# Fitting a nanobody to a bacterial BON domain protein

A surface that mixes charged, polar and greasy side chains is an awkward thing to bind. The binder has to cover the hydrocarbon while giving every polar group it buries a partner to replace the water it loses. That was the problem on this bacterial BON domain-containing protein, where the site spanned helix, strand and loop. The structures and binding changes described here were all predicted by computation, and none was observed in an experiment.

Target sequence: MAVDDKLINVRVDQIFVRRGVDTTKLNYSTAKGSVTITGFLKGRSKTAEPKSNTDMKQIDYMIRKIPNVKGVVWNLQNWRKDGATWKKIMSAKEQFGEGG

Starting nanobody (VHH): QVQLVESGGGLVQAGGSLRLSCAASGFTGEVWRMEWYRQAPGKEREGLAWILNNGHGTRYADSVKGRFTISRDNAKNTVYLQMNSLKPEDTAVYYCNVVYMSSSSQVKRYWGQGTQVTVSA

A model of the two together, with the target as the first chain:
Amino acid sequence: MAVDDKLINVRVDQIFVRRGVDTTKLNYSTAKGSVTITGFLKGRSKTAEPKSNTDMKQIDYMIRKIPNVKGVVWNLQNWRKDGATWKKIMSAKEQFGEGG
Amino acid sequence: QVQLVESGGGLVQAGGSLRLSCAASGFTGEVWRMEWYRQAPGKEREGLAWILNNGHGTRYADSVKGRFTISRDNAKNTVYLQMNSLKPEDTAVYYCNVVYMSSSSQVKRYWGQGTQVTVSA
């Protein structure tokens, strides 16, 4: 099962890289087929940045399609899944201006 | 112990070229991906380019696409950044990093100390 978990991580990394996600702001790991993703989900550029519910659903779907994935746990600081819908969480700067 | 050593930085005139190198040593296991970043004074660190261990899957930031080329030599665990058509806006400290994927379920990242690139008008 550890070999399967490493292969899952490789595919998760490839999904983020191909999508143009800035992986320096994320941590991801897999244990017994459960993928956990933490940090900030941001793009390497403005054009690559996930911006919509559709973008987030597509990324989540691609990860869930990886062979042997049993579940995906997202603990992001800038997005949350609210029922079936992804919503962007405002940054402290956006929420409180520059004083944060 | 893990070491990343960048080299090839320096002063160059606008329109000129530089080739950066980053040599990685001390890793036990697979180096999965190598990447280049830069940071100018007062700005956030910017990702520029990355390359997978098999030489495929290169990606570039829009700001450098068409001007910069990433490549790697797996026998030497070295990544290169060929920078052409340099502009004063490219002035920054350039960093490489290595994404390491061990037999454990965790992705690890290591950074070099950086090399200064200065592009004069």

Residues are numbered sequentially along each chain, without an antibody numbering scheme.

In the starting model, the binder's CDR1 formed salt bridges from Glu30 to target Lys6 and from Arg33 to target Asp13, while Trp32 lay against target Val10 and Gln14. CDR2 met target Arg18 and Arg44. CDR3 ran past target Asn9, Tyr28 and Thr23, and the framework residues Tyr37 and Trp111 rested on target Thr24. Each candidate was made from the best design so far and compared with it. All mutations were in the binder.

## 1. Ser105Gly

With Ser105Gly, binding to the target was predicted to be comparable. Ser105, in CDR3, had hydrogen-bonded through its backbone to target Asn9 and had also bonded to the backbone of target Thr30. Glycine kept the Asn9 bond and lost the one to Thr30, and binder Trp32 slipped off target Gln14. The serine side chain therefore seemed to contribute little, as might be expected of an exposed hydroxyl that water can satisfy equally well. The starting design stayed in place.

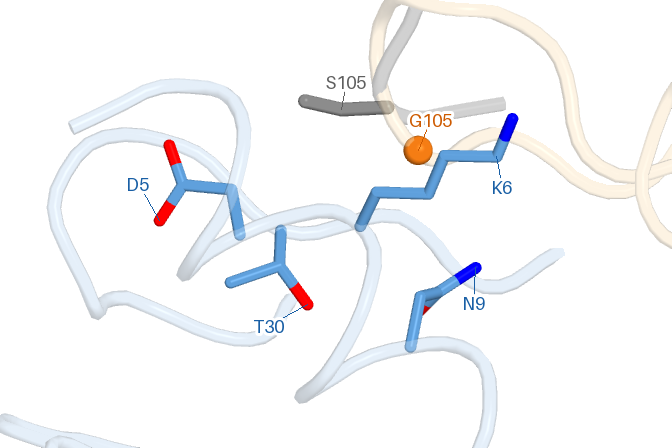
Ser105Gly near target Asp5, Lys6, Asn9 and Thr30, with the old side chain in gray, the new one in orange and target residues in blue. In every panel, a dashed line is a polar contact in that particular model; only those that persist from model to model count as bonds in the text.

## 2. Trp50Lys and Arg109Asn

Put simply, Trp50Lys with Arg109Asn made the modelled binder stick less tightly. Trp50, in CDR2, had rested against target Arg44, while Arg109, in CDR3, had hydrogen-bonded to target Thr23 and lain against Thr24. The candidate had no reliable bound structure, so its new contacts were unknown. Lysine may have been repelled by Arg44, and asparagine may have been too short to reach Thr23, but the effects could not be separated. Neither mutation was kept.

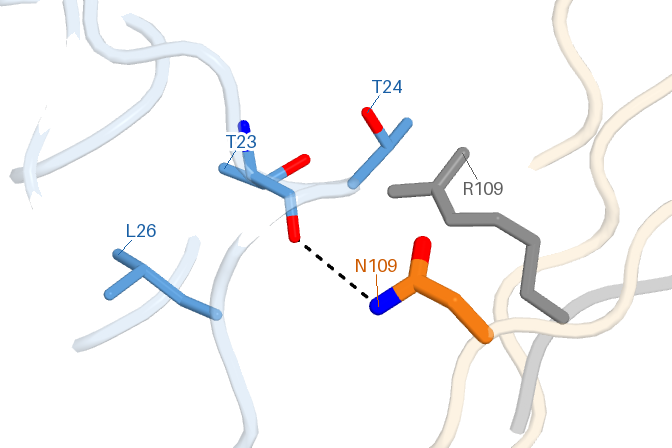
Arg109Asn shown with target Thr23, Thr24 and Leu26.

## 3. Ser105Gln and Arg109Ile

According to the prediction, Ser105Gln with Arg109Ile made the binder worse at holding the target. Glutamine put a longer polar side chain where serine had met target Asn9 and Thr30. Isoleucine removed the group that had donated a hydrogen bond to target Thr23. The model could not place this candidate with confidence, and the pair was dropped with the blame unassigned.

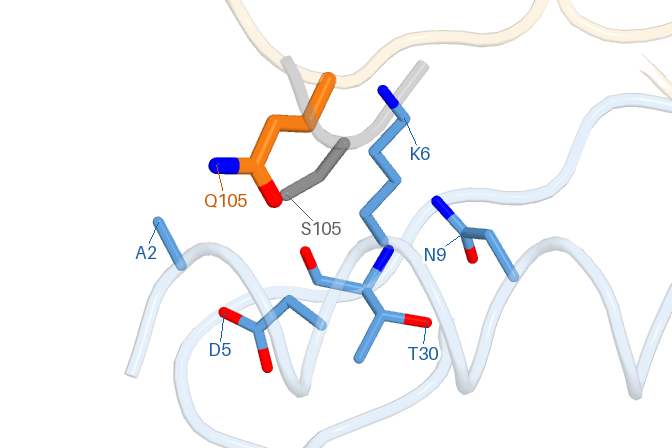
Ser105Gln shown with target Ala2, Asp5, Lys6, Asn9 and Thr30.

## 4. Ser103Pro and Arg109Leu

When Ser103Pro and Arg109Leu were made together, the expected binding was poorer. Ser103, in CDR3, had only grazed target Lys6, although proline can alter a loop by restricting its backbone. Leucine could supply hydrocarbon near target Thr24, but its side chain could not hydrogen-bond to Thr23. No dependable binding geometry emerged to test either idea, and both mutations were discarded.

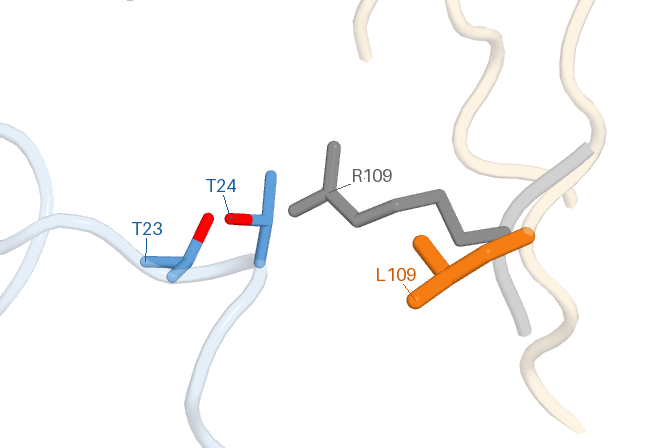
Arg109Leu near target Thr23 and Thr24, with the variant overlaid on the earlier design's pose.

## 5. Ser102Arg and Ser103Ala

Ser102Arg with Ser103Ala left the binder sticking about as before in the calculation. Both CDR3 serines had made only glancing contact with target Lys6, so there may have been little to lose, even with a positive charge added nearby. The candidate's placement was uncertain, which made this weak evidence of tolerance. The starting design remained the best so far.

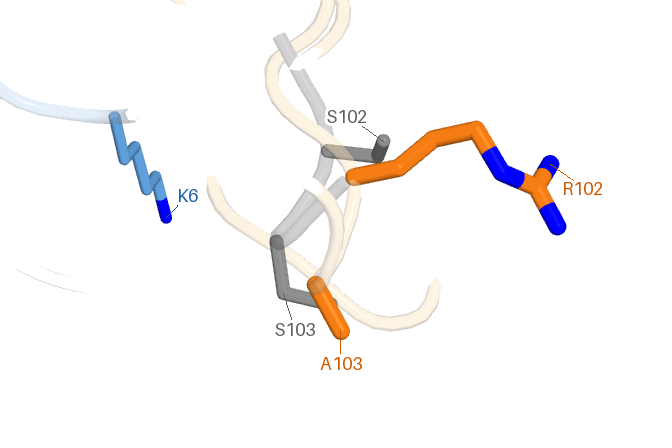
Ser102Arg and Ser103Ala shown with target Lys6.

## 6. Ser102Thr

The prediction had Ser102Thr making the binder no better or worse at holding the target. Threonine retained the hydroxyl and added a methyl group at a position that had scarcely reached target Lys6. A neutral result suited such a modest change at the edge of the site, though the bound structure was again doubtful. The mutation was not adopted.

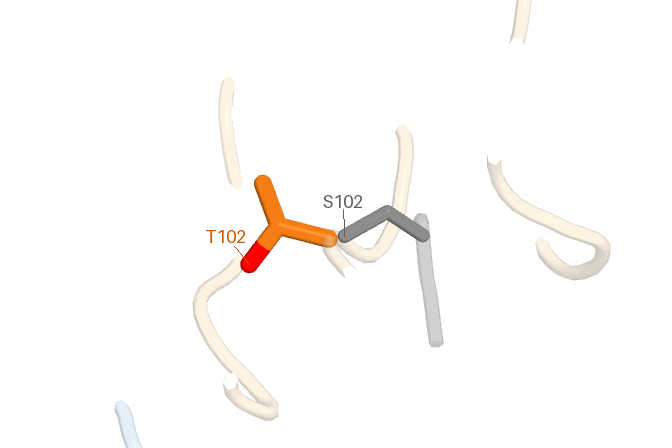
Ser102Thr, with no target residue near enough to be drawn.

## 7. Trp50Glu and Arg109Tyr

With Trp50Glu and Arg109Tyr, binding was likely to be poorer, by the model's estimate. Glutamate might in principle have paired with target Arg44, which the tryptophan had touched, but no trustworthy structure was available to show it. Tyrosine meanwhile put a rigid, neutral ring in place of the flexible cation beside target Thr23 and Thr24. Either could have caused the loss, and neither was retained.

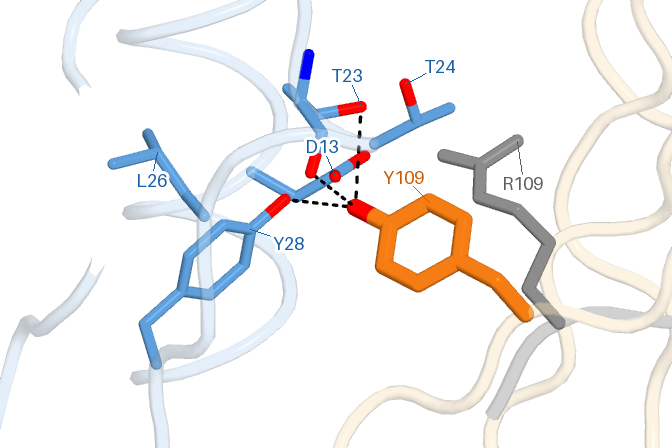
Arg109Tyr shown with target Asp13, Thr23, Thr24, Leu26 and Tyr28.

## 8. Arg109Val

In short, Arg109Val was predicted to make the binder stick less tightly. This time position 109 changed alone, so the loss could be assigned to it. Although the new contacts could not be established, valine is short and nonpolar, and presumably could not reproduce arginine's combination of bonding to target Thr23 and lying along Thr24. Arginine stayed.

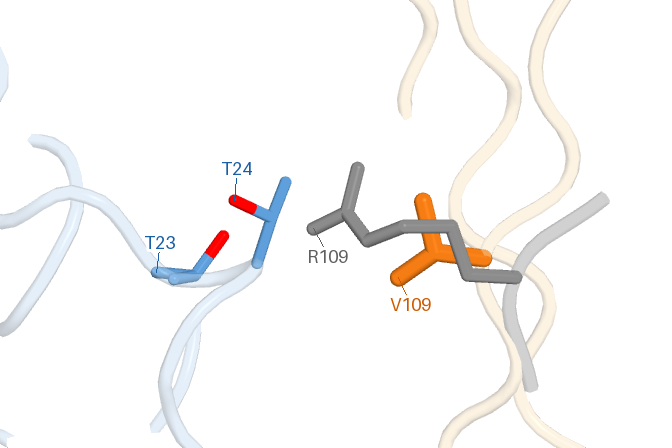
Arg109Val shown with target Thr23 and Thr24.

## 9. Arg109Glu

According to the prediction, Arg109Glu left the binder worse at holding the target. Glutamate is polar and fairly long, but it reverses the charge and accepts hydrogen bonds where arginine donates them. The complex was again too uncertain to interpret. Polarity alone apparently did not suffice beside target Thr23 and Thr24, and the mutation was rejected.

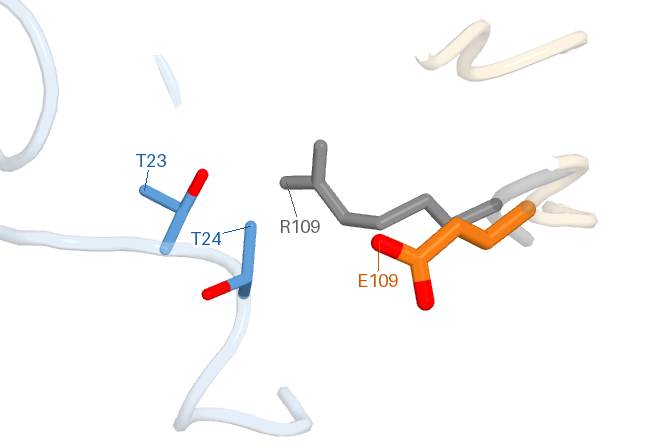
Arg109Glu near target Thr23 and Thr24, with the variant superimposed on the earlier design's pose.

## 10. Trp50Glu and Ser105Tyr

Once Trp50Glu and Ser105Tyr were introduced, computed binding was poorer. This candidate kept Arg109, so the trouble lay elsewhere. Glutamate gave up the broad ring that had met target Arg44, and tyrosine may have crowded the loop near target Asn9 and Thr30. Without a credible bound structure or separate mutations, both explanations remained guesses. The starting design was still the best so far.

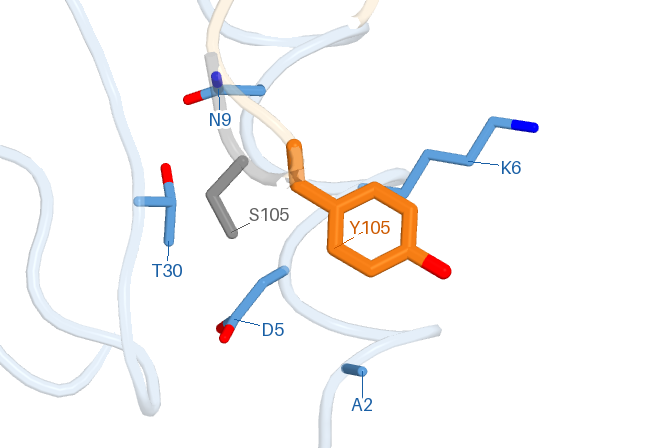
Ser105Tyr shown with target Ala2, Asp5, Lys6, Asn9 and Thr30.

## 11. Leu52Phe and Val107Leu

Put simply, Leu52Phe with Val107Leu made the modelled binder stick far more tightly. Leu52, in CDR2, had made no consistent contact, whereas phenylalanine reached Gln14 and Val17 on the target helix. In CDR3, Val107 had touched target Tyr28, and leucine lay against Asp13 instead.

The surrounding interface shifted too. Binder His56 gained a hydrogen bond to target Gln14 and, through its backbone, to Arg18. Binder Ser105 settled against target Lys6, while Met101 lost touch with target Asn9 and Val10. The larger hydrophobic side chains plausibly filled gaps along the helix, though this candidate could not divide the credit. Both were carried forward in the new best design so far.

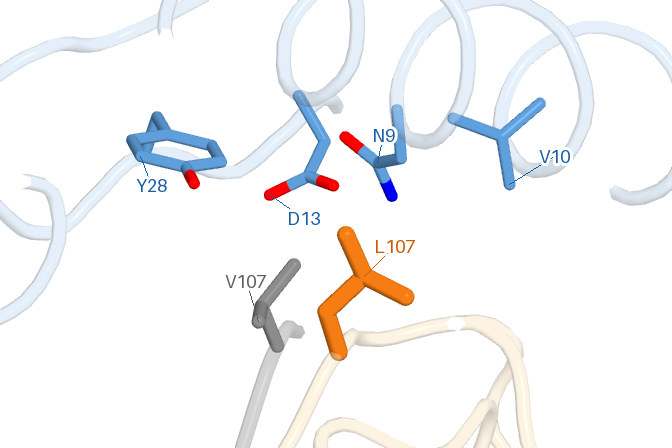
Val107Leu shown with target Asn9, Val10, Asp13 and Tyr28.

## 12. Arg109Tyr

The model predicted that Arg109Tyr, made alone on this updated design, left the binder far worse at holding the target. Arginine had still been bonding to target Thr23 and resting on Thr24, and the tyrosine variant could not be positioned reliably. Tyrosine can donate a hydrogen bond, so the loss suggested that arginine's reach, flexibility or charge mattered as well. Arg109 was retained.

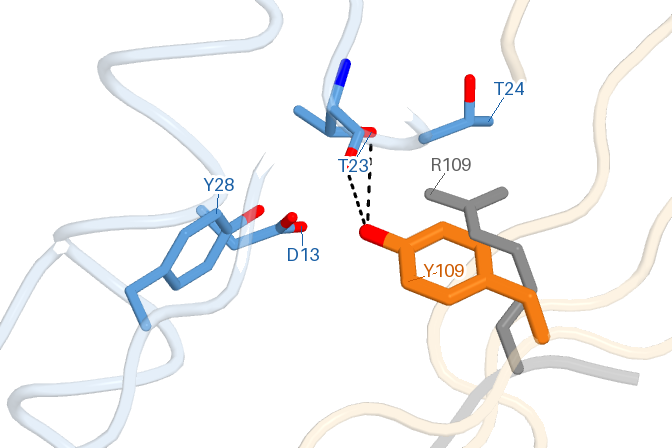
Arg109Tyr shown with target Asp13, Thr23, Thr24 and Tyr28.

## 13. Ser105Ile and Gln106Thr

With Ser105Ile and Gln106Thr, binding was expected to be poorer. Isoleucine preserved the backbone hydrogen bond to target Asn9 but lost serine's contact with Lys6. Its CDR3 neighbor Gln106 had been bonding to the backbone of target Thr30, whereas the shorter threonine only brushed Asn9 and Ser29. Binder Leu107 picked up target Tyr28, which apparently did not compensate. The missing Thr30 bond was a plausible cause, though it was not isolated, and the pair was dropped.

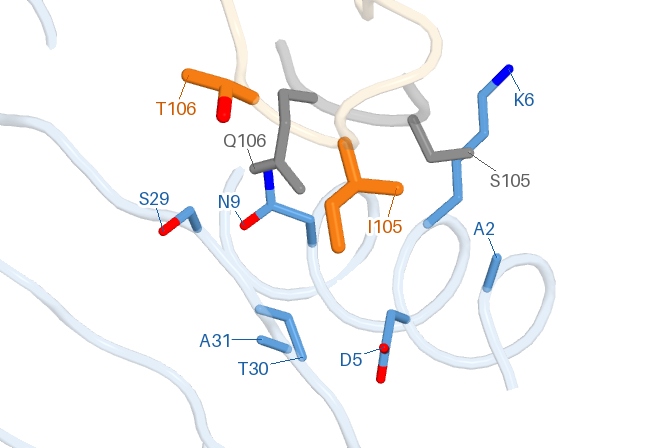
Ser105Ile and Gln106Thr shown with target Ala2, Asp5, Lys6, Asn9, Ser29, Thr30 and Ala31.

## 14. Trp50Thr

In plain terms, Trp50Thr made the binder stick more tightly in the prediction. By this stage Trp50 lay against both Val17 and Arg44 of the target. Threonine kept the Val17 contact and hydrogen-bonded to Arg44, which also formed a new salt bridge with binder Glu35. Elsewhere, binder Arg33 packed against target Asp13, and Gln106 bonded to target Asn9.

Removing the bulky ring probably let Arg44 reach polar partners. Lysine and glutamate at position 50 had appeared only in poorer double mutants, so a small neutral side chain was the only replacement with evidence in its favor. This became the best design so far.

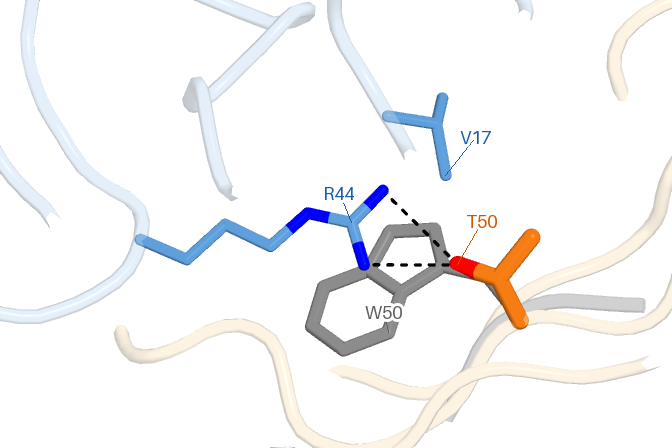
Trp50Thr shown with target Val17 and Arg44.

## 15. Leu107Val

According to the prediction, the reversion Leu107Val made the binder worse at holding the target. Leucine had been touching target Val10 and Asp13, while valine met Asn9 and Tyr28. Binder Met101 regained contact with target Asn9, Val10 and Asp13, but CDR2 loosened: Thr50 left target Val17, Phe52 left Gln14, and His56 lost its backbone bond to Arg18.

This showed that leucine had value of its own in this background, perhaps because it seated the binder in a way that also suited CDR2. Leu107 stayed.

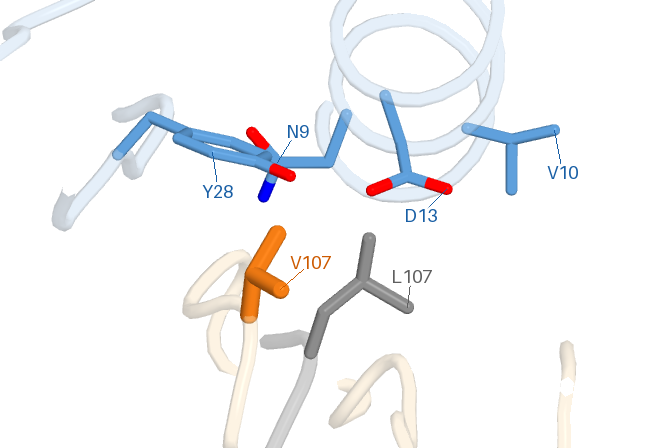
Leu107Val shown with target Asn9, Val10, Asp13 and Tyr28.

## 16. Glu46Ile and Leu107Phe

When Glu46Ile and Leu107Phe were combined, predicted binding was poorer. Framework residue Glu46 had just skimmed target Arg44, and isoleucine made no lasting contact. Phenylalanine covered more than leucine had, adding target Asn9 and Tyr28 to Val10 and Asp13. However, binder Gln106 lost its hydrogen bonds to target Asn9 and the Thr30 backbone, and His56 lost its backbone bond to target Arg18.

The ring may have gained packing at the expense of polar contacts, although removing a negative charge near Arg44 could also have hurt. Neither mutation was kept.

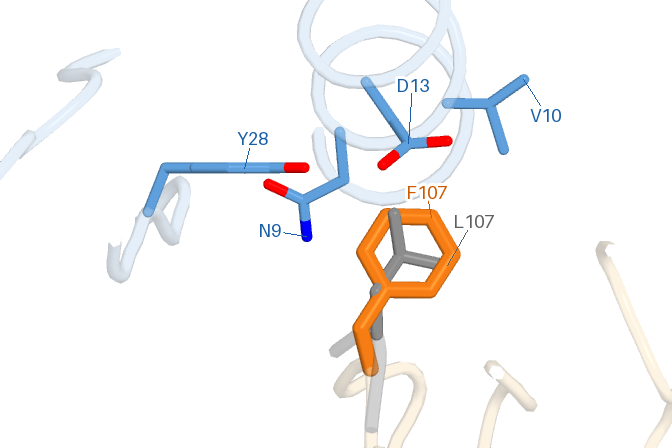
Leu107Phe shown with target Asn9, Val10, Asp13 and Tyr28.

## 17. Met101Ile and Ser105Asn

Put simply, Met101Ile with Ser105Asn was predicted to make the binder stick more tightly. Met101, in CDR3, had been touching target Lys6, and the branched isoleucine reached Val10 as well. Asparagine preserved serine's Lys6 contact and backbone bond to target Asn9, and added a hydrogen bond to the backbone of target Ala2. Binder Thr50 lost contact with target Val17. Extra hydrophobic contact and the new polar bond could each have helped, and both mutations were carried forward.

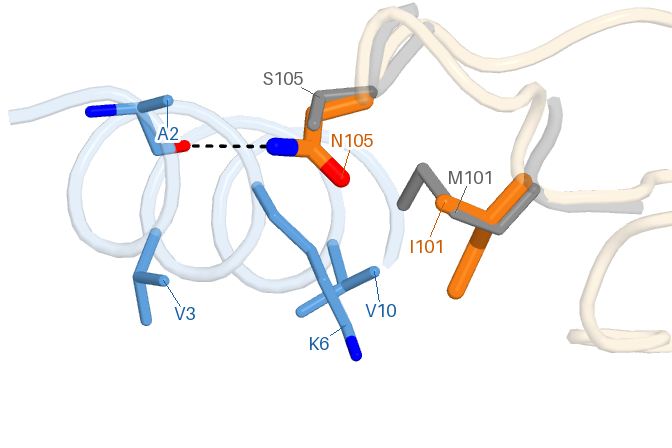
Ser105Asn and Met101Ile shown with target Ala2, Val3, Lys6 and Val10.

## What this target wants from a binder

The best design overall carried Trp50Thr, Leu52Phe, Met101Ile, Ser105Asn and Val107Leu. It was predicted to bind far better than the starting nanobody, and its interface was modelled with confidence.

Final sequence: QVQLVESGGGLVQAGGSLRLSCAASGFTGEVWRMEWYRQAPGKEREGLATIFNNGHGTRYADSVKGRFTISRDNAKNTVYLQMNSLKPEDTAVYYCNVVYISSSNQLKRYWGQGTQVTVSA

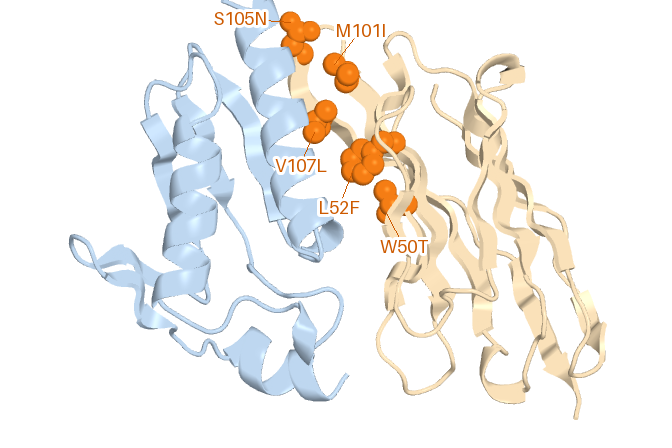
The whole final complex, with the target in pale blue, the binder in pale orange and side chains that differ from the start as orange spheres.

The predictions favored hydrophobic side chains fitted along the target helix: binder Phe52 against Gln14 and Val17, Ile101 against Lys6 and Val10, and Leu107 against Asn9 and Asp13. Leucine beat valine directly at 107, while the evidence for Phe52 and Ile101 came from paired mutations.

Around that packing, they favored well-placed polar partners. A small, neutral Thr50 served target Arg44 together with binder Glu35. Binder Asn105 and Gln106 bonded to target Asn9 and to backbone at Ala2 and Thr30, and His56 bonded to target Gln14. Binder Glu30, Trp32 and Arg33 kept their contacts with target Lys6 and Asp13, and Tyr37 and Trp111 still flanked target Thr24, but none of these was tested by mutation.

The clearest preference was to keep binder Arg109 beside target Thr23 and Thr24, since every candidate that replaced it was predicted to bind worse. With less certainty, the predictions also argued against a charge at 50, a large or greasy side chain at 105, a shorter one at 106 and an aromatic ring at 107, all of which were tried only alongside other mutations.